# Computed affinity maturation of a helical minibinder against bacterial ferritin

The target is ferritin from bacteria, and the binder is an 86-residue minibinder.

Target sequence: MAKLSTKMVEELNSQMGRELSAANQYLAMAIHLDERSLKELANFFYTQAEEERGHAMKFLHYVLQANEKPVIPAIPEPISNFESLEQIAEMGLAQEQEVTHCIHELVDLALSEKDHTTNHFLQWFVEEQLEEEATFTELLDVVRQSENLLLVEQYVFRQKPGADSGGE
Starting binder sequence: DKLKEAADELEKVFDELLEKAKSPSDKKLIEKYKKAAEKVFKSKDSRKSALFMLQVLEQQFYFRLASGKVSKAAYENLETARKLLQ

Backbone model:
């Protein structure tokens, strides 16, 4: 494997930090919803938090595989006070859109450096962000159209893999 | 009034971000953020919504500051805007 550039290592570590920040933000949203007895919405965000931690671990492992040292950057405090589910959904979408932008900038850097291995690694995230943005776009649309939060809870429950099984 | 002062500070942030944006996609995203902020600041009961918007932008642009894609001065304008509304 060709050696990663110093700039690529710095950007991959920054992206790992961004994924960890997203995980913490979704966790804060889950706590807010859990405190309000919105259990299905809370579980949706707990799951999102764990997925973002998984994304951070993918970056960490890639940097290790490249024989470079992963460095965890400073992570900002998450926002913990929300006035509405709409604010939460809007923030989730905005966060995924910023992450998508940053992933595309990493791809541009990899291409400019002719770093084919890193470009290949990043393609998983390029595809994942299509699904993440679609997920939050739909959630925001449902929140804006719904007359009460219990309808949104039913929507979220029905979106879960295996919702019709007892195996959850 | 403090809402207008916060909007003026935020405009300085967007002016710098647009000046420094090198890719069409980044410029488009920054303009999306700018338009969303303008809509929030024009509403009559906008102080809470503007404060929330500023908090989100401060979190999102933190990593742009860390990577040198926004200056410390511009990031401080964002912090000033938030503090004006707190």
């Amino acid at each position: 494997m060709a050696k990663l550039s110093t700039k690529m290592v710095e950007e991959l570590n920054s992206q790992m930090g961004r994924e960890l920040s997203a995980a913490n933000q979704y966790l804060a949203m889950a706590i807010h919803l859990d405190e309000r007895s919105l259990k299905e919405l809370a579980n949706f965000f707990y799951t999102q938090a764990e997925e973002e931690r998984g994304h951070a671990m993918k970056f960490l492992h890639y940097v290790l595989q490249a024989n470079e040292k992963p460095v965890i950057p400073a992570i900002p405090e998450p926002i913990s006070n929300f006035e509405s589910l709409e604010q939460i959904a809007e923030m989730g979408l905005a966060q995924e859109q910023e992450v998508t932008h940053c992933i595309h900038e990493l791809v541009d850097l990899a291409l400019s450096e002719k770093d084919h291995t890193t470009n290949h690694f990043l393609q998983w995230f390029v595809e994942e962000q299509l699904e993440e943005e679609a997920t939050f776009t739909e959630l925001l649309d449902v929140v804006r159209q719904s007359e009460n939060l219990l309808l949104v809870e039913q929507y979220v429950f029905r979106q879960k893999p295996g919702a019709d099984s007892g195996g959850e | 009034d403090k809402l207008k002062e916060a909007a003026d500070e935020l405009e300085k942030v967007f002016d710098e971000l647009l000046e420094k944006a090198k890719s069409p996609s980044d410029k488009k995203l920054i303009e999306k953020y700018k338009k969303a902020a303008e809509k929030v600041f024009k509403s009559k009961d906008s102080r809470k919504s503007a404060l929330f918007m500023l908090q989100v932008l401060e979190q999102q642009f933190y990593f742009r500051l860390a990577s040198g894609k926004v200056s410390k001065a511009a990031y401080e304008n964002l912090e000033t805007a938030r503090k004006l509304l707190q």

All structures here are models, and every effect on binding is an estimate from them that no experiment has tested.

## Helix 2 and the middle of helix 3

Trial 1 combined three mutations in the starting design, the first template: L29F/E58Q/Q60P. On binder helix 2, Leu29 lay against the target's His101. On helix 3, Glu58 had no lasting target contact, while the side chain of Gln60 hydrogen-bonded to the backbone of the target's Ala94. The triple mutant was predicted to boost binding by a large margin and became the new template. Phe29 now touched the target's Gln97, Glu98 and His101, and Pro60 lay against Glu98, although the Ala94 hydrogen bond was gone. The larger aromatic ring at 29 probably helped, but the trial cannot separate its effect from those of the other two mutations.

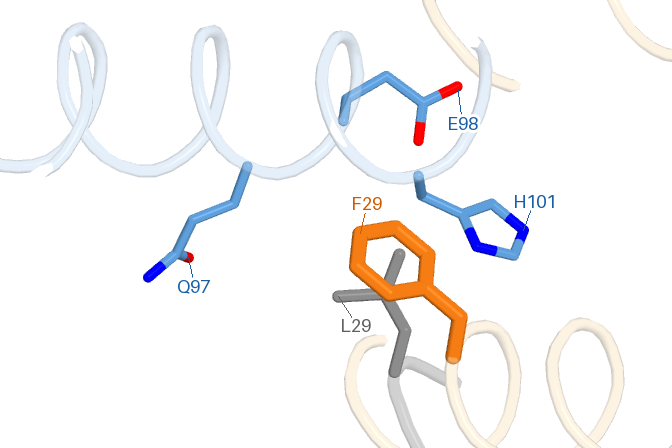
Close-up of L29F in trial 1, with the old side chain in gray, the new one in orange and the target's Gln97, Glu98 and His101 in blue. Only one of the repeated predictions is pictured each time, with dashes for its possible hydrogen bonds; the text counts only contacts that most of the models share.

Trial 2 tested Q59R/F63L, both on helix 3. In the template, binder Gln59 hydrogen-bonded to the target's Ser21 and also touched Pro76. Phe63 sat against the target's Gly17, Arg18, Ser21 and Pro76. Computed binding went down sharply, so the template stayed as it was. Arg59 gained hydrogen bonds to the target's Gln25 and Gln95, but Leu63 kept only Arg18 from its old set and added Glu98. The whole binder also shifted, and Tyr33 lost its hydrogen bond to the target's Glu98. Losing the aromatic ring at 63 may have cost more than Arg59 gained, though the two mutations were not tested apart.

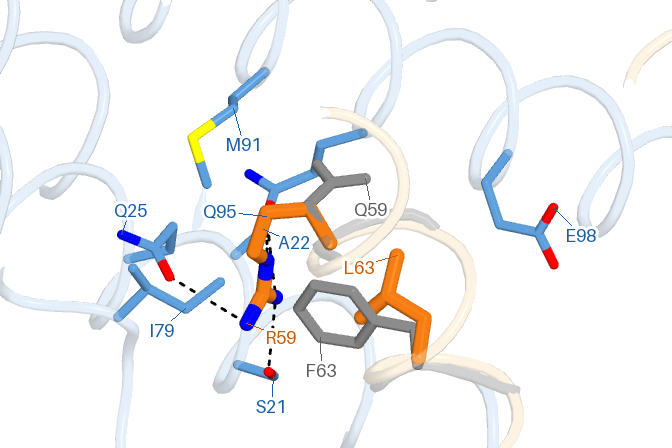
Close-up of Q59R and F63L, with the old binder laid onto the new pose, near the target's Ser21, Gln25, Met91, Gln95 and Glu98.

Trial 3 was a single mutation, S23R, in the loop before helix 2. Binder Ser23 made only marginal contact with the target's Glu105. In silico, the variant performed about as well as the template, which was kept. Arg23 formed a salt bridge with the target's Glu105 and reached Asp108, an apparently favorable pairing of opposite charges. The contacts do not explain why this brought no predicted gain.

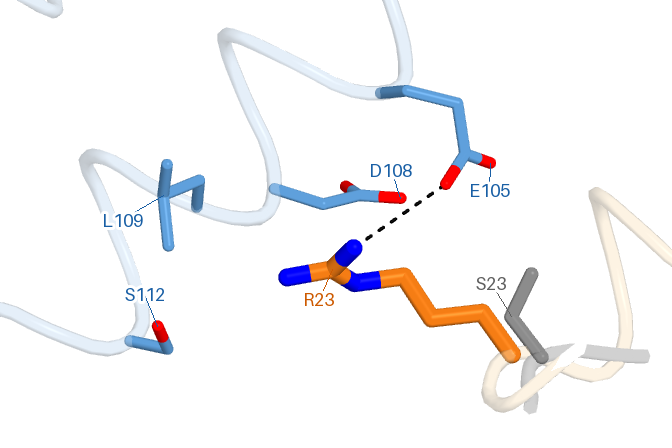
Close-up of S23R, with the target's Glu105, Asp108, Leu109 and Ser112.

## The surface around Glu98, His101 and Glu105

Trial 4 paired F29L with Y33F on helix 2. Phe29 of the binder was touching the target's Gln97, Glu98 and His101, and Tyr33 was hydrogen-bonded to Glu98. The pair underperformed the template in silico by a wide margin and was dropped. Leu29 kept only His101, while Phe33, lacking a hydroxyl, made little more than glancing contact with Glu98. The smaller side chain at 29 is one likely cause, but the lost hydrogen bond at 33 cannot be ruled out here.

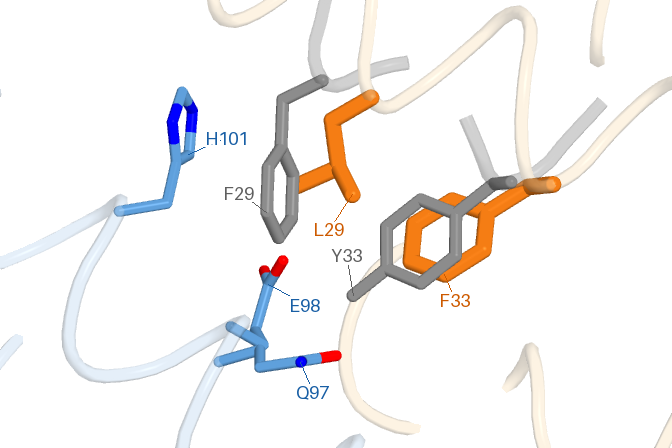
Close-up of F29L and Y33F, with the target's Gln97, Glu98 and His101.

Trial 5 changed three helix 3 residues at once: F52Q/F63Q/R64S. Phe52 lay against the target's Gln87, Phe63 covered Gly17, Arg18, Ser21 and Pro76, and Arg64 held a salt bridge with Glu98. The triple mutant was predicted to diminish binding greatly, and the template did not change. None of the new side chains could be placed reliably in the model, so there are no new contacts to interpret. The set replaced two aromatic rings and a positive charge with neutral polar groups, which plausibly weakened the interface, but the damage cannot be divided among them.

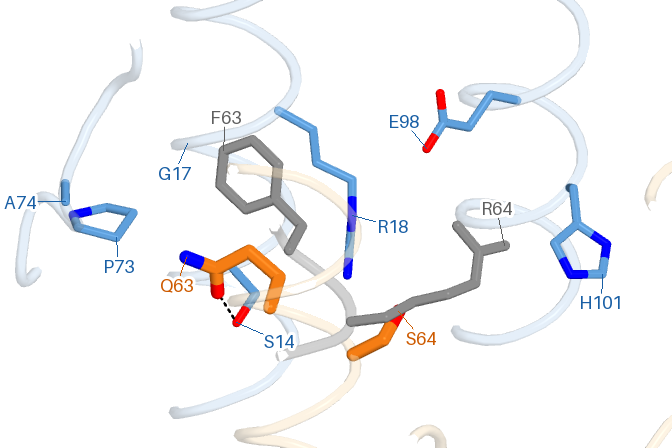
Close-up of F63Q and R64S, with the target's Ser14, Gly17, Arg18, Pro73, Ala74, Glu98 and His101.

Trial 6 joined Q59H with S67G, again on helix 3. Gln59 hydrogen-bonded to the target's Ser21 and touched Pro76, whereas Ser67 only grazed the target's Glu11. Computed binding fell steeply, and both mutations were discarded. The model offered no trustworthy position for either new residue, so the contacts leave the drop unexplained.

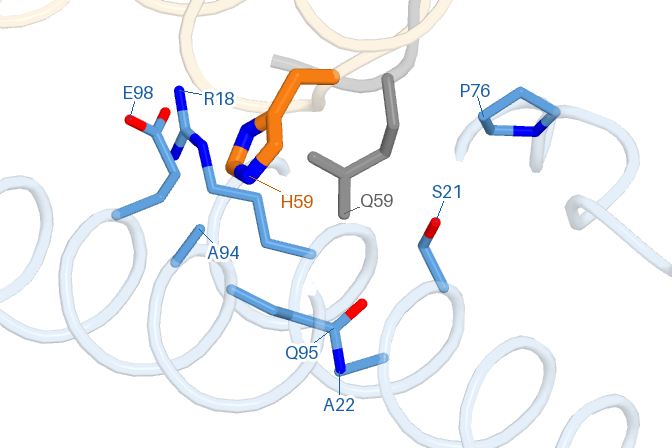
Close-up of Q59H, with the variant laid onto the earlier design's pose, near the target's Arg18, Ser21, Pro76, Gln95 and Glu98.

Trial 7 made one mutation on helix 2, D26R. Binder Asp26 hydrogen-bonded to the target's His101, but its negative charge also sat close to that of Glu105. Reversing the charge was predicted to diminish binding strongly, so Asp26 remained. Arg26 did form a salt bridge with the target's Glu105, and binder Lys69 formed another with Glu11. Against that, the His101 hydrogen bond disappeared, as did the one from Tyr33 to Glu98. Those lost polar contacts may have outweighed the better charge pairing.

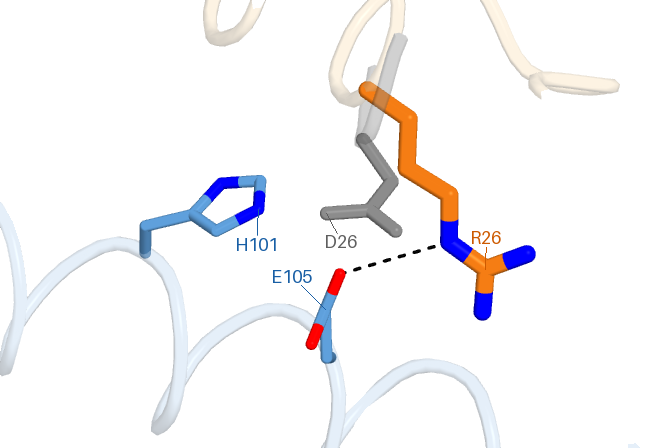
Close-up of D26R, with the target's His101 and Glu105.

Trial 8 combined F29L on helix 2 with Y62F on helix 3. Phe29 was in contact with the target's Gln97, Glu98 and His101, and Tyr62 rested against Ala74 and Pro76. The double mutant fell far short of the template in silico, and neither mutation was kept. Leu29 again touched only His101, while Phe62 retained both of its predecessor's contacts. Binder Ser23 gained a hydrogen bond to the target's Glu105. The reduced contact at 29 is the likelier reason, although a cost from removing Tyr62's hydroxyl remains possible.

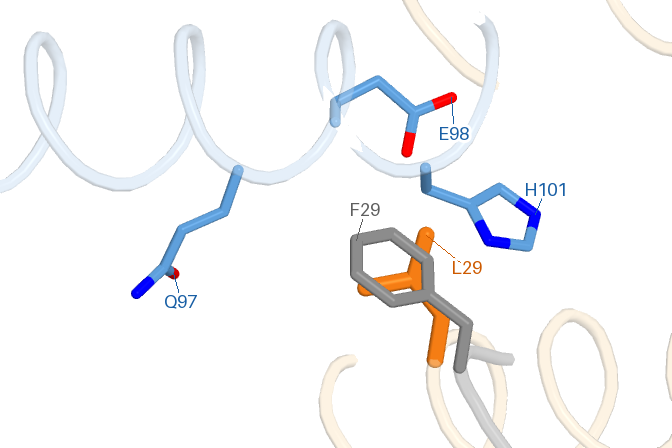
Close-up of F29L in trial 8, with the target's Gln97, Glu98 and His101.

## The contact made by position 63

Trial 9 tested F63T alone. The template's Phe63 lay against the target's Gly17, Arg18, Ser21 and Pro76. This single mutation sent computed binding down by a large amount, and Phe63 stayed. Thr63 had no dependable placement in the model. Threonine is smaller, more polar and not aromatic, so it probably cannot replace the ring's broad contact.

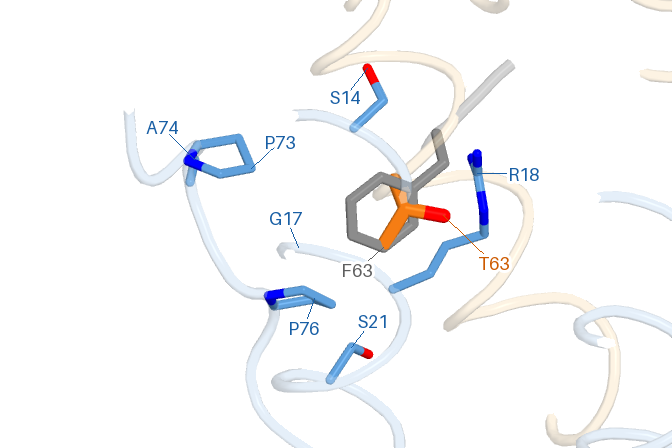
Close-up of F63T, with the target's Ser14, Gly17, Arg18, Ser21, Pro73, Ala74 and Pro76.

Trial 10 brought together D26L/F29Y/F63Y. Asp26 supplied the hydrogen bond to the target's His101, Phe29 touched Gln97, Glu98 and His101, and Phe63 covered the Gly17, Arg18, Ser21 and Pro76 patch. The combination underperformed badly in silico, leaving the template unchanged. No new side chain had a reliable position. Leucine removed a charge and each tyrosine added a polar hydroxyl, but nothing shows which change did the harm.

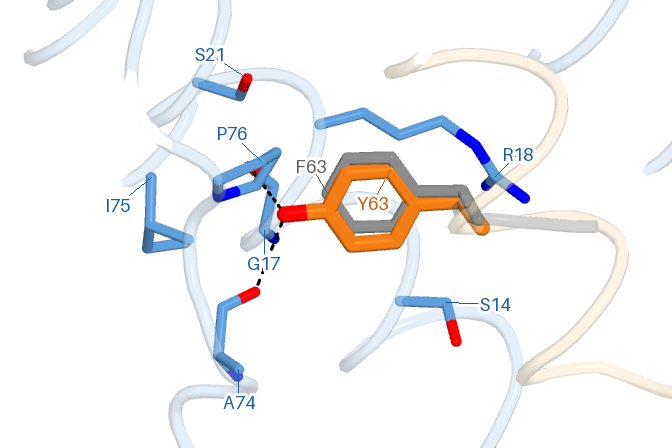
Close-up of F63Y, with the target's Ser14, Gly17, Arg18, Ser21, Ala74, Ile75 and Pro76.

Trial 11 returned to the same position with F63N, replacing the ring that met the target's Gly17, Arg18, Ser21 and Pro76. Asparagine was predicted to diminish binding greatly, and it was not adopted. Asn63 also lacked a dependable placement. Its small, polar side chain probably suits this patch poorly, in line with the threonine result.

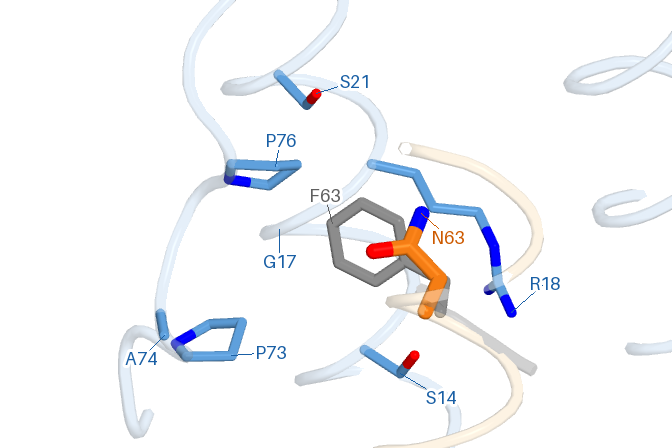
Close-up of F63N, with the variant laid onto the earlier design's pose, near the target's Ser14, Gly17, Arg18, Ser21 and Pro76.

## Position 33 and the end of helix 3

Trial 12 mutated Y33L on helix 2, where Tyr33 hydrogen-bonded to the target's Glu98. Predicted binding was essentially unchanged, and the template kept its tyrosine. Leu33 made no lasting contact with the target. Elsewhere, binder Ser23 hydrogen-bonded to the target's Glu105 and Lys69 formed a salt bridge with Glu11, which may have offset the loss.

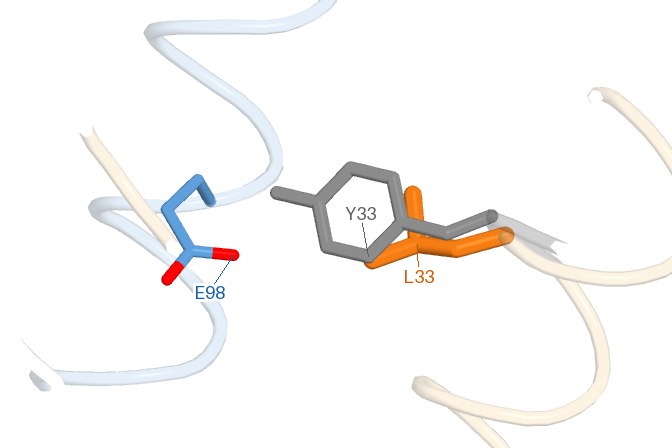
Close-up of Y33L, with the target's Glu98.

Trial 13 paired A66Q, on helix 3, with K69R, in the loop after it. In the template, neither Ala66 nor Lys69 had a lasting target contact. The pair outperformed the template in silico by a plain margin, and both mutations were carried forward. The side chain of Gln66 hydrogen-bonded to the backbone of the target's Ala74, while Arg69 sat near the like-charged Lys7. Binder Lys22 also gained a salt bridge with the target's Glu11, and Ser23 a hydrogen bond to Glu105. The longer, polar side chain at 66 probably contributed, but the two mutations were not tested separately.

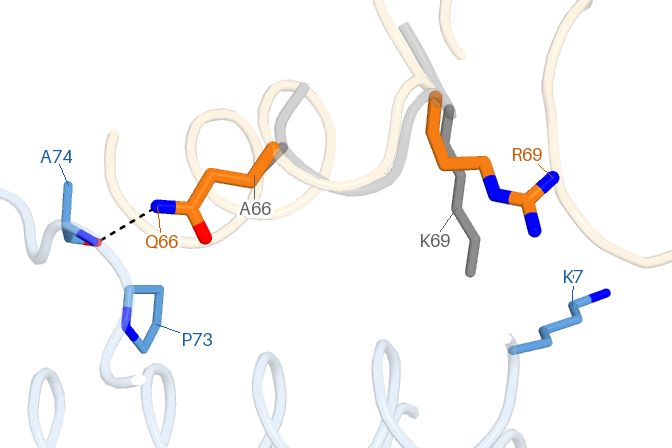
Close-up of A66Q and K69R, with the target's Lys7, Pro73 and Ala74.

## Both helices against the target's long helices

Trial 14 tested S25H/F52L. Ser25, on helix 2, hydrogen-bonded to the target's Glu105, and Phe52, on helix 3, lay against Gln87 and Met91. Computed binding went down, plainly though not drastically, and the template was retained. His25 had only a slight contact with the target's His101, and Leu52 kept Gln87 but lost Met91. A lost hydrogen bond and a smaller hydrophobic side chain could each have contributed.

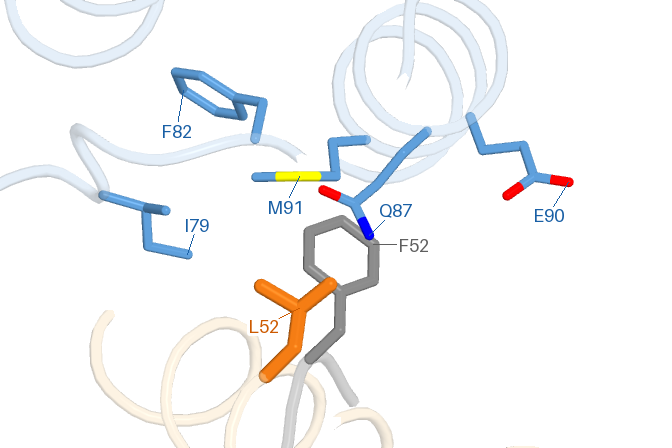
Close-up of F52L, with the target's Ile79, Phe82, Gln87, Glu90 and Met91.

Trial 15 was the single mutation Q59F on helix 3. Gln59 hydrogen-bonded to the target's Ser21 and lay against it. The mutation was predicted to boost binding clearly, and Phe59 joined the template. The new ring touched the target's Arg18, Ser21, Gln95, Glu98 and Val99, and neighboring Tyr62 gained a hydrogen bond to the backbone of Ala74. The broad contact of a large aromatic side chain probably outweighed the lost hydrogen bond.

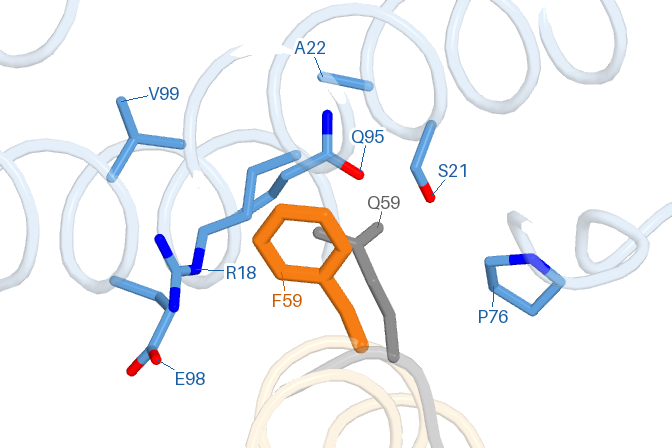
Close-up of Q59F, with the target's Arg18, Ser21, Pro76, Gln95, Glu98 and Val99.

Trial 16 made the conservative mutation R64K on helix 3, where Arg64 formed a salt bridge with the target's Glu98. The variant was predicted to bind far less well, so arginine stayed. Lys64 preserved the salt bridge, but binder Ser23 and Ser25 lost their hydrogen bonds to the target's Glu105, and Tyr62 lost its bond to the backbone of Ala74. Positive charge alone was evidently not enough in the model, and these losses may account for part of the drop.

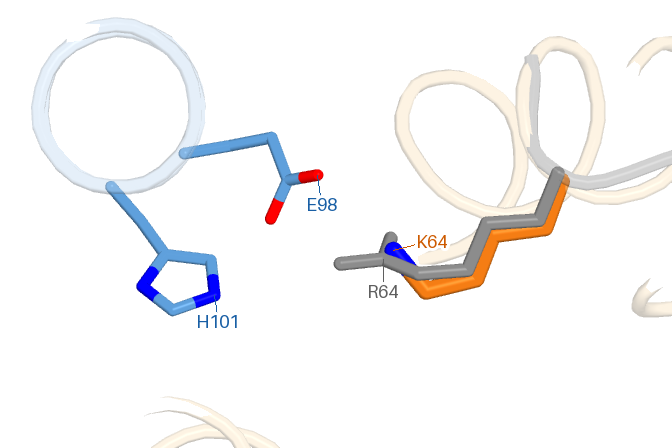
Close-up of R64K, with the target's Glu98 and His101.

Trial 17 changed F29D on helix 2, where Phe29 lay against the target's Glu98 and His101. In silico, the mutant did far worse than the template and was rejected. Asp29 still touched His101 but placed a negative charge near Glu98. Ser23 and Ser25 again lost their hydrogen bonds to Glu105, although Arg69 gained a salt bridge with it. Repulsion between like charges, together with the loss of the aromatic ring, is the probable cause.

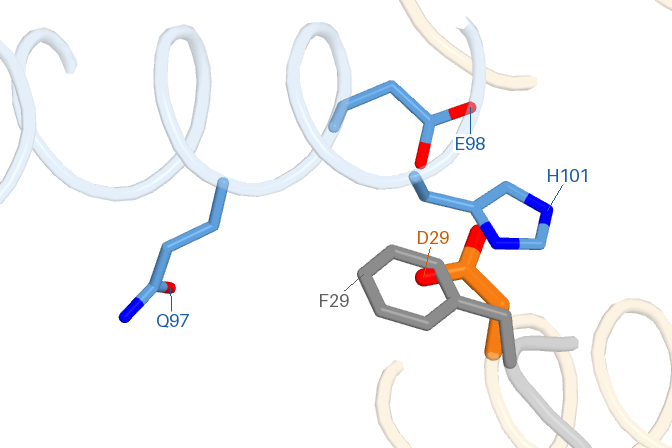
Close-up of F29D, with the target's Gln97, Glu98 and His101.

## The final design

The best design overall was the template set in trial 15, with L29F/E58Q/Q59F/Q60P/A66Q/K69R relative to the start. Its predicted binding was far stronger than the starting design's.

Final binder sequence: DKLKEAADELEKVFDELLEKAKSPSDKKFIEKYKKAAEKVFKSKDSRKSALFMLQVLQFPFYFRLQSGRVSKAAYENLETARKLLQ

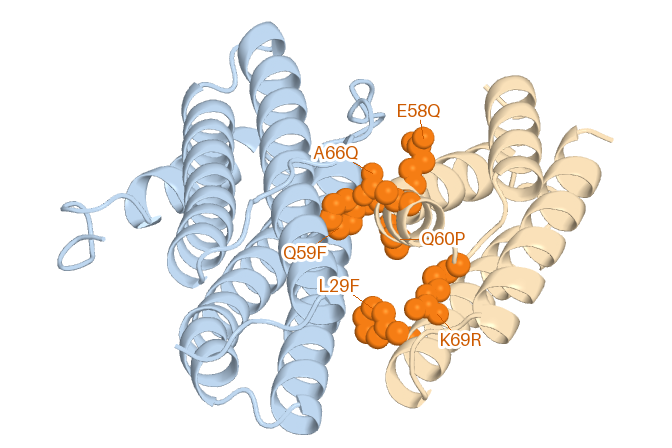
The whole final complex, with the target in pale blue, the binder in pale orange and the side chains that differ from the start as orange spheres.

## What this target wants from a binder

The predictions favor aromatic side chains at the core of the binder's surface. Phe63, against the target's Gly17, Arg18, Ser21 and Pro76, has the firmest support: threonine and asparagine each failed alone, and leucine, glutamine and tyrosine failed in combinations. Phe29 suits the Glu98 and His101 surface; aspartate failed alone, and leucine and tyrosine only in company. Phe59 helped as a single mutation, whereas arginine and histidine there were tested only alongside other changes. Phe52 also looks worth keeping, on combined evidence alone.

Around this core, the predictions favor specific polar groups. Arg64 should stay arginine, since even lysine was costly, and Asp26 should keep its hydrogen bond to His101 despite the nearby Glu105. Gln66 is promising, but it was tested only with K69R. Positions 23 and 33 appear more tolerant, as S23R and Y33L changed little. The main things to avoid are small or polar replacements for Phe63, a negative charge at 29 beside Glu98, and the assumption that an added salt bridge will improve binding: S23R and D26R each gained one without any predicted benefit.